# A helical minibinder against a ricin B lectin domain

The target was a ricin B lectin domain-containing protein from Rhizoctonia solani: MSLKPGIYELQNVENQQWAGVGGVPAMDPPPPVNLKGVPDIMKANFRFVHQVGDYYHILIPGMDKSEIRSQDDTVKVIPFSSRQTWIVKSVEKDSYYIKDPESGGYWTLVESTDPWGTQIRLEPTTRSLSQVWKFSISLGPVVQISDA

The starting binder had 73 residues: DEDEDEDEDEDEKESKKKRRKRLKKMLEEIEKQLKYYEKSLKKKDDGESKKKDLWGIEIARYQKNKAKAALSQ

In silico complex, binder last:
Amino acid sequence: MSLKPGIYELQNVENQQWAGVGGVPAMDPPPPVNLKGVPDIMKANFRFVHQVGDYYHILIPGMDKSEIRSQDDTVKVIPFSSRQTWIVKSVEKDSYYIKDPESGGYWTLVESTDPWGTQIRLEPTTRSLSQVWKFSISLGPVVQISDA
Amino acid sequence: DEDEDEDEDEDEKESKKKRRKRLKKMLEEIEKQLKYYEKSLKKKDDGESKKKDLWGIEIARYQKNKAKAALSQ
Repeated sequence: MSLKPGIYELQNVENQQWAGVGGVPAMDPPPPVNLKGVPDIMKANFRFVHQVGDYYHILIPGMDKSEIRSQDDTVKVIPFSSRQTWIVKSVEKDSYYIKDPESGGYWTLVESTDPWGTQIRLEPTTRSLSQVWKFSISLGPVVQISDA
Repeated sequence: DEDEDEDEDEDEKESKKKRRKRLKKMLEEIEKQLKYYEKSLKKKDDGESKKKDLWGIEIARYQKNKAKAALSQ
């Protein structure tokens, strides 16, 4: 079933980490920032804007100068860049793959030594749950995250 | 036996303590990044270079806001 446009939080099915925005290194100029698997308290909201078929734009509310793009077989948050289109394919209810149409790589959580979280890379399909993301409707900016 | 689940168990309490420690470390790094870009912005007079530093500030502030909100729980 096609993903309804909206604002979602994305949780990796294999390791239960959430997609989030990594830290910006103190460098001149600032480099693109990694999209990473992060704990639930650091998870990002993502706006999925339907284009055609299974193609979507993916935006981060609150970061209007940034675009989510593929770079160096990873998923980056890049300033002042053109918007990339992504393929969002259903796996089962509320679970999807996210694929770069140009490289064919899927958003995949892989092990990383980075203290900010686990790297999201663009990998060929492996049928691994590390490439499967559970989409949860975000309740908006005024809704507190429930305590678990 | 009676219900004794009024308090958090020791494993959950330890997990929350580790989370807070990690968040505080992240916040320290974010503050260093903010200071770096704010200082860098003051040294530049070129519009394109300033835009890049302002973007760095935007990202660091985004992360700071999330970390502070999480710590206020």

The site on the target included a proline-rich loop around D28, a short helix bearing I41 and M42, and nonpolar side chains such as M63, F80 and W116. The binder met it with two helices and their connecting loop. Every structure and binding outcome here was computed, and none was measured.

Each step mutated the running best, initially the starting binder, and was compared with it. Mutations were carried forward only where stated.

## Step 1: E12->M/K66->N

Predicted affinity was lower with E12->M/K66->N. Position 12, in the first helix, made no lasting target contact as either residue. In the second helix, K66 had rested against target M42 and hydrogen-bonded to the backbone of K43, whereas the shorter asparagine only grazed that region. Lost reach is the likelier cause, though the mutations were not separated.

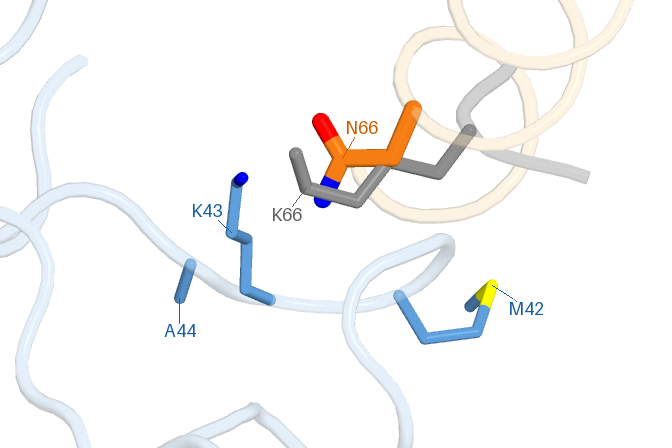
K66->N near target M42, K43 and A44, with the old side chain gray, the new one orange and target residues blue. These views use one predicted model apiece and draw its polar contacts as dashes; some don't hold up in repeat predictions, and the text doesn't count them.

## Step 2: E58->R

E58->R left predicted affinity about the same. The glutamate, in the second helix, had only skimmed target residues G62 to S66. Arginine reached target I145 and formed a salt bridge with D147, while binder Y62 and K66 picked up target V143. These extra contacts near the target's C-terminus brought no evident benefit.

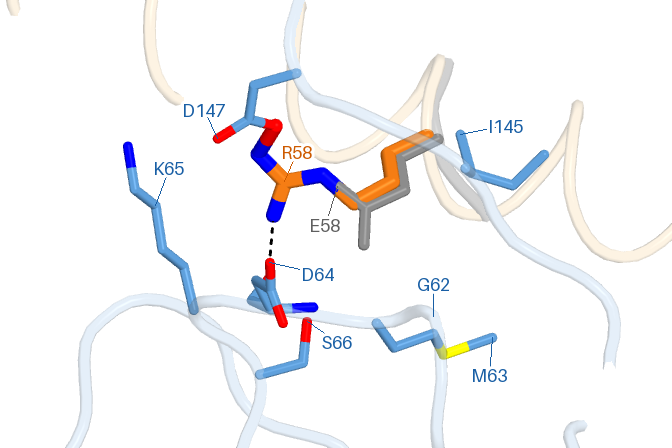
E58->R with target G62 to S66, I145 and D147.

## Step 3: R22->M

R22->M was predicted to boost binding and became the running best. This first-helix arginine had hydrogen-bonded to the backbone of target P115, and methionine lay against that proline instead. With target I41 and W116 nearby, a flexible nonpolar side chain probably suited the surroundings better than a charge.

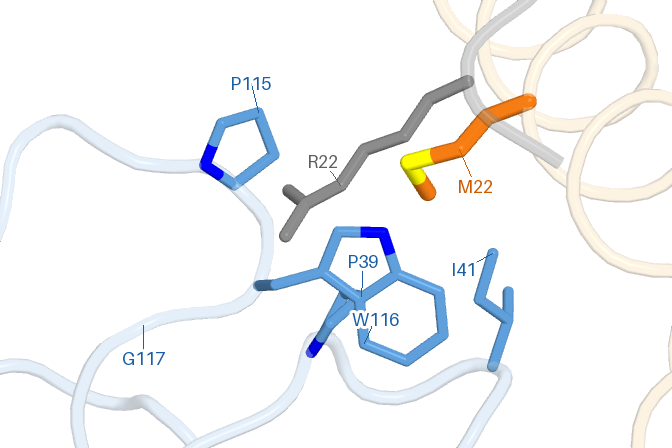
R22->M with target P39, I41, P115 and W116.

## Step 4: K44->N

K44->N underperformed badly in silico. From the connecting loop, lysine had formed a salt bridge with target D28, but the short, neutral asparagine found no stable partner. Binder K52 gained target P29, and binder W55 lost target P31. The positive charge may have mattered especially because the binder's own D53 sat close to target D28, where like charges would repel.

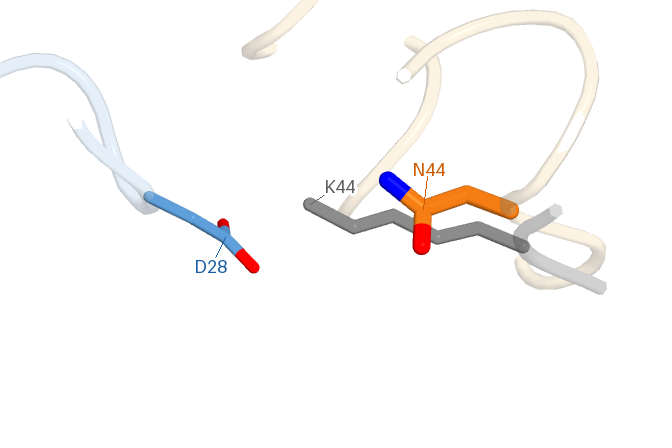
K44->N beside target D28.

## Step 5: K66->P

K66->P was predicted to be very harmful, and the binder could no longer be placed reliably on the target. Proline cannot reproduce lysine's reach to target M42 or its hydrogen bond to the K43 backbone. It also lacks the amide hydrogen used within a helix, so it may have distorted the second helix too.

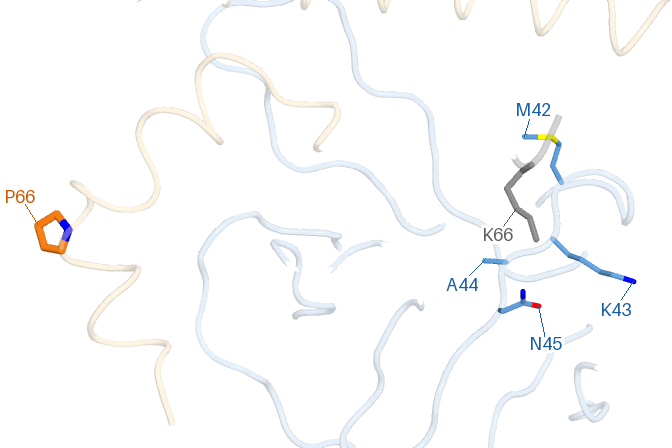
K66->P laid onto the earlier design's pose, with target M42 to N45.

## Step 6: Q63->H

In silico, Q63->H performed about as well as the running best. The second-helix glutamine had hydrogen-bonded to the backbone at target V21 and G22. Histidine kept the bond to G22 and leaned against V21, apparently an even trade between polar side chains.

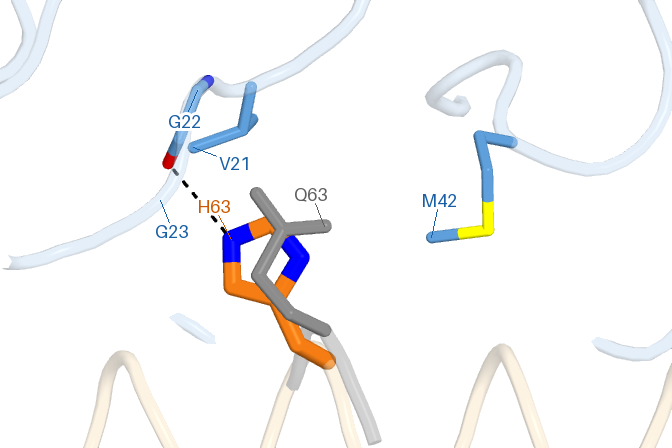
Q63->H with target V21, G22, G23 and M42.

## Step 7: R19->K/Y36->R

The first-helix pair R19->K/Y36->R was predicted to be harmless, with no gain. R19 had touched target I41, while Y36 had covered target A26 and M27 and hydrogen-bonded to the D28 backbone. Neither replacement held a contact, and the binder shifted.

Binder L23 and M26 came away from target I41, M42 and W116. Meanwhile binder K52 reached target P29, and binder W55 gained target M63 and a hydrogen bond to the P30 backbone. Gains along the second helix may have offset losses along the first.

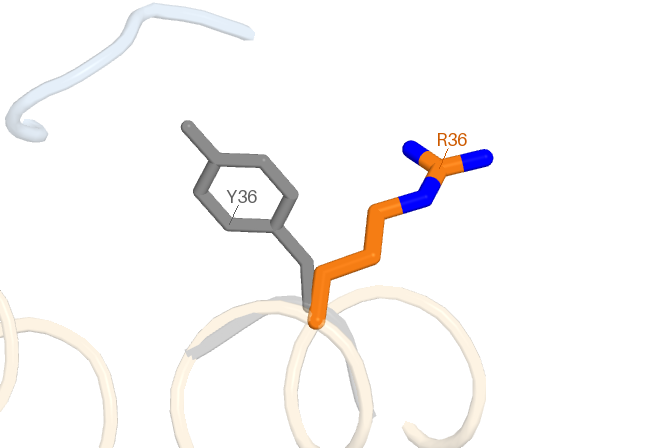
Y36->R with the old binder laid onto the new pose, where no target residue is close enough to be drawn.

## Step 8: K51->W

Predicted affinity was far lower with K51->W. Lysine, early in the second helix, had lain against target F80, and the variant gave no trustworthy binding arrangement. Although aromatic rings often pair well, a broad, rigid indole may not have fitted where a slender, flexible chain did.

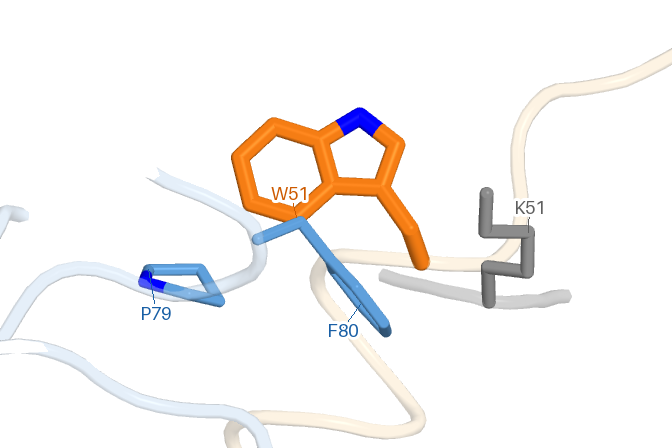
K51->W near target P79 and F80.

## Step 9: Y62->I

Y62->I was predicted to diminish binding. From the second helix, tyrosine had spanned target V21, I60 and M63, but isoleucine retained only M63. Binder W55 also lost target P31. New contacts from binder E29 and I30 to target W116, and from binder Q33 to target V24, did not compensate. The ring's breadth was probably what this patch needed.

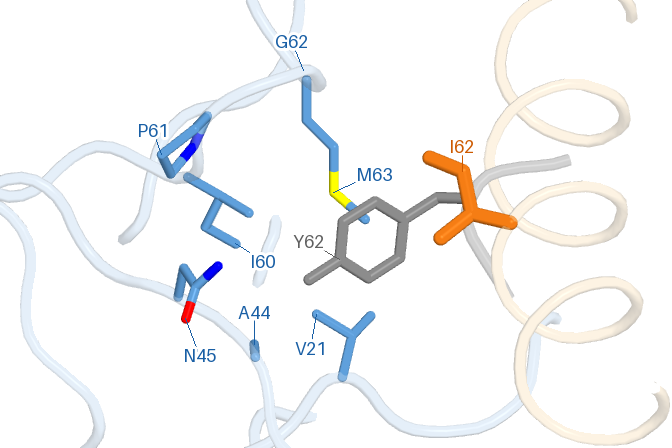
Y62->I with target V21, I60 and M63 among its neighbours.

## Step 10: L23->A

L23->A outperformed the running best in silico and replaced it. The first-helix leucine had contacted target I41 and M42, while alanine merely brushed I41. However, binder R19 gained a salt bridge with target D40, and binder Q63 settled against target M42. Removing bulk may have let neighbouring side chains fit more closely around the target's short helix.

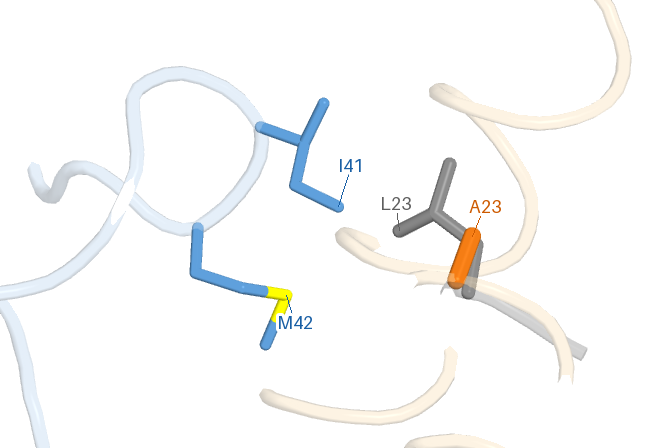
L23->A beside target I41 and M42.

## Step 11: Y36->F

Y36->F made little difference to predicted binding. Phenylalanine preserved the first helix's contact with target A26 and M27 but, lacking the hydroxyl, gave up the hydrogen bond to the D28 backbone. That bond therefore seemed dispensable.

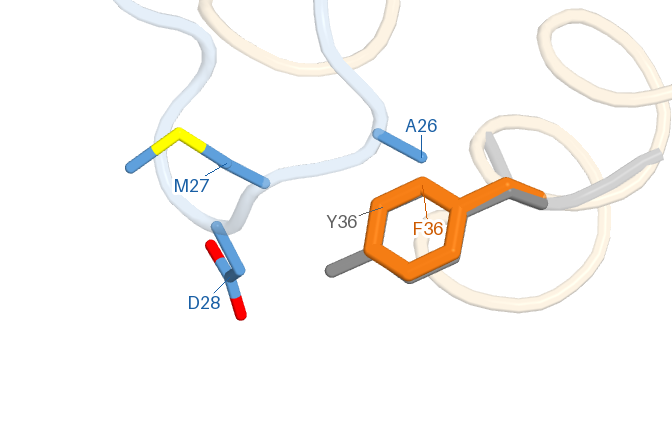
Y36->F with target A26, M27 and D28.

## Step 12: Q33->Y

Q33->Y was predicted to be harmful. This first-helix glutamine had hydrogen-bonded to the backbone of target V24. Tyrosine instead spread over target V24, P25 and A26, and binder K66 gained target V143. Covering a backbone polar group while removing its partner may have cost more than the added surface returned.

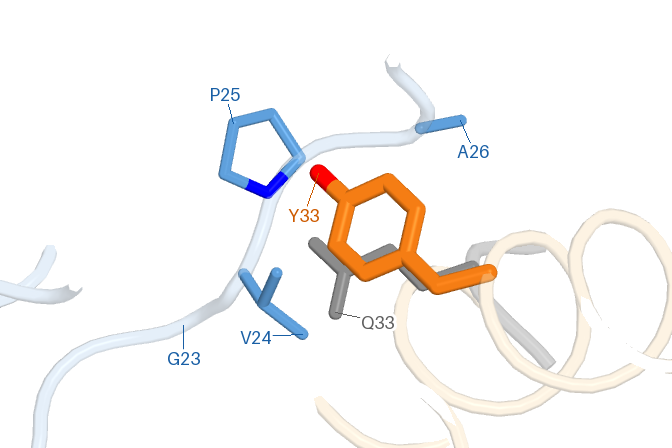
Q33->Y with target G23 to A26.

## Step 13: Y36->E/K44->M

Predicted affinity fell sharply with Y36->E/K44->M, and no dependable placement emerged. The pair replaced the ring on target A26 and M27 with an acid and removed the lysine that paired with target D28. Both changes made the binder more negative near that aspartate. Losing K44 had been very costly in step 4 and might suffice here, so the glutamate's share remained unknown.

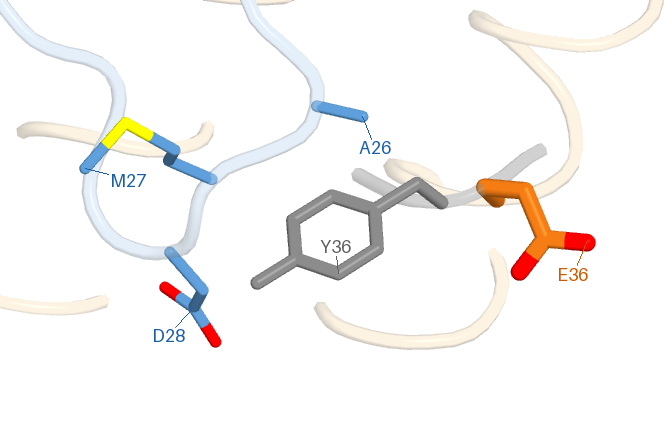
Y36->E near target A26, M27 and D28.

## Step 14: K51->R

K51->R was predicted to be neutral. Arginine rested on target F80 much as lysine had. Set beside the tryptophan of step 8, this suggested that the position suited a long, flexible, positively charged side chain, though shape and charge were not tested separately.

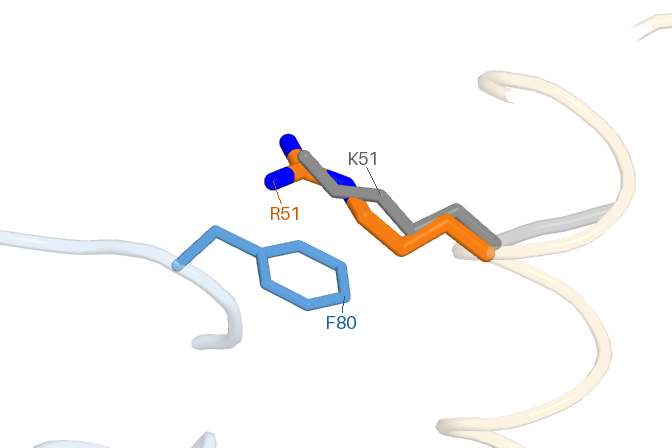
K51->R beside target F80.

## Step 15: I59->F/K66->V

The second-helix pair I59->F/K66->V greatly underperformed in silico, leaving the binder's position uncertain. I59 had sat against target V24 and M63, where phenylalanine may have been too large. Valine could not supply K66's hydrogen bond to the target K43 backbone, and it favors helices less. Either mutation could have been responsible.

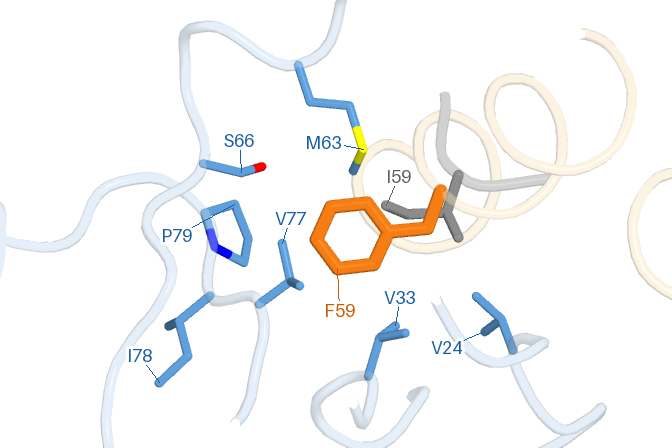
I59->F with target V24, V33, M63 and V77 among its neighbours.

## Step 16: M26->F/G56->A

M26->F/G56->A was predicted to be helpful, and both mutations entered the running best. In the first helix, phenylalanine kept methionine's contacts with target M42 and W116 and added P39 and I41. In the second, glycine had scarcely met target V24 and P30, whereas alanine's methyl group rested on P30.

Binder E58 also gained a salt bridge with target K65, while binder W55 lost target P31 and binder Y62 lost target V21. Fuller nonpolar packing and alanine's preference for helices are both plausible reasons, and neither mutation can take the credit alone.

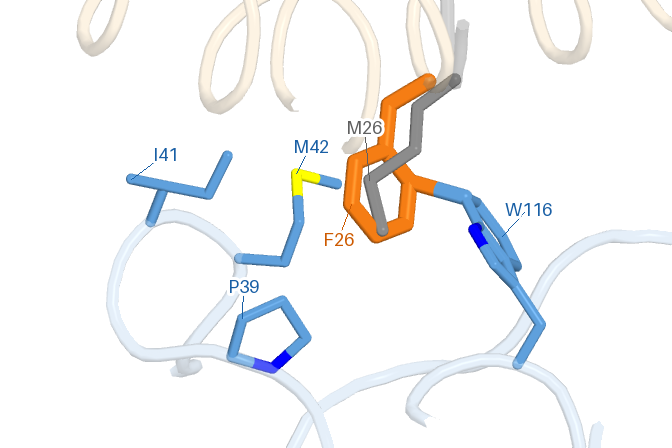
M26->F with target P39, I41, M42 and W116.

## Step 17: I59->V

Predicted affinity held steady with I59->V. Valine, one carbon smaller, still met target V24 and M63, and binder Y62 regained target V21. A compact branched side chain appeared sufficient here.

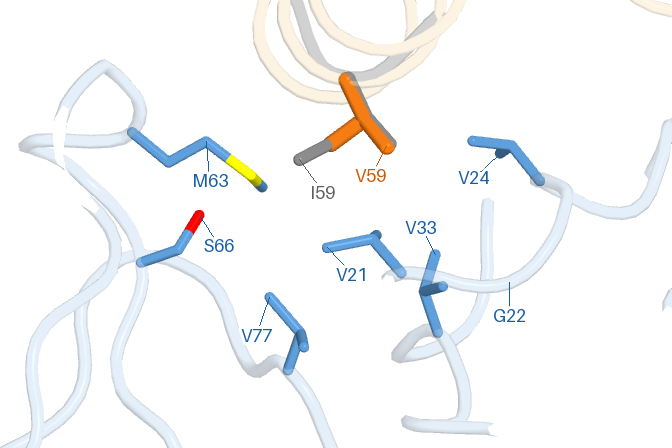
I59->V with target V21, V24 and M63 among its neighbours.

## Step 18: D7->G

D7->G had no appreciable effect on predicted binding. Neither residue engaged the target from this acidic stretch early in the first helix. Binder Q33 gained some packing against target V24, which the distant mutation did not readily explain.

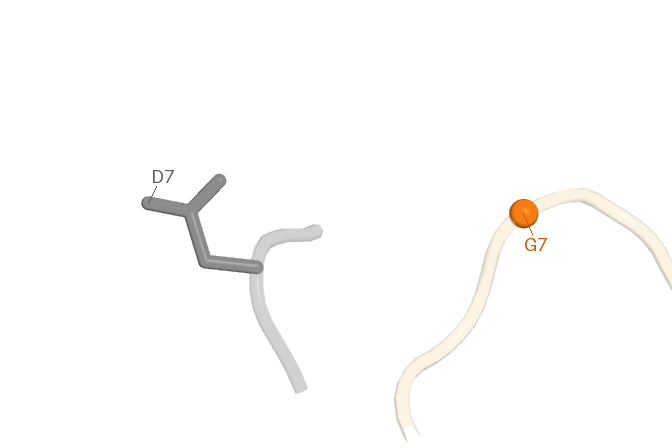
D7->G with the old binder laid onto the new pose, where no target residue is close enough to be drawn.

## Step 19: K52->L

K52->L roughly matched the running best in silico. The second-helix lysine had contacted target P30, and leucine extended that contact to P79 and F80. The salt bridge between binder E58 and target K65 disappeared, perhaps cancelling the benefit of added nonpolar surface.

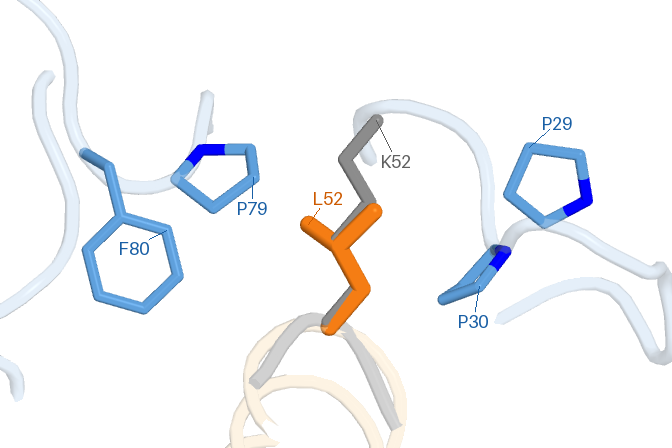
K52->L with target P29, P30, P79 and F80.

## The final design

The best design overall came from step 16 and carried R22->M/L23->A/M26->F/G56->A. It far outperformed the starting binder in silico, with a confidently modelled interface.

Its sequence was: DEDEDEDEDEDEKESKKKRRKMAKKFLEEIEKQLKYYEKSLKKKDDGESKKKDLWAIEIARYQKNKAKAALSQ

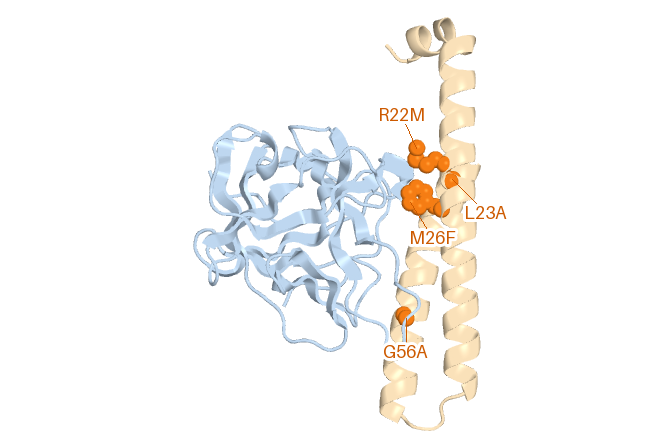
The whole final complex, with the target pale blue, the binder pale orange and side chains that differ from the start as orange spheres.

## What this target wants from a binder

The predictions favored well-fitted nonpolar side chains against target P39, I41, M42 and W116. On the binder, that meant methionine at 22, a small alanine at 23, and phenylalanine at 26, the last tested only together with alanine at 56, which faced target P30.

They also favored keeping binder K44 opposite target D28, Q33 beside the target V24 backbone, and the Y62 ring over target I60 and M63. Position 51 accepted lysine or arginine against target F80, position 59 isoleucine or valine, and position 63 glutamine or histidine. Every variant lacking K66 fared worse, though only proline was tested alone. Binder Y37 and W55 made broad contacts with the proline-rich loop and its surroundings, but were never mutated. Positions 36 and 52 were more forgiving.

The predictions argued against neutralizing position 44, placing proline at 66, shrinking 62 to isoleucine, or introducing large aromatics at 33 and 51. Extra contacts alone, such as those near the target's C-terminus, did not ensure higher predicted affinity.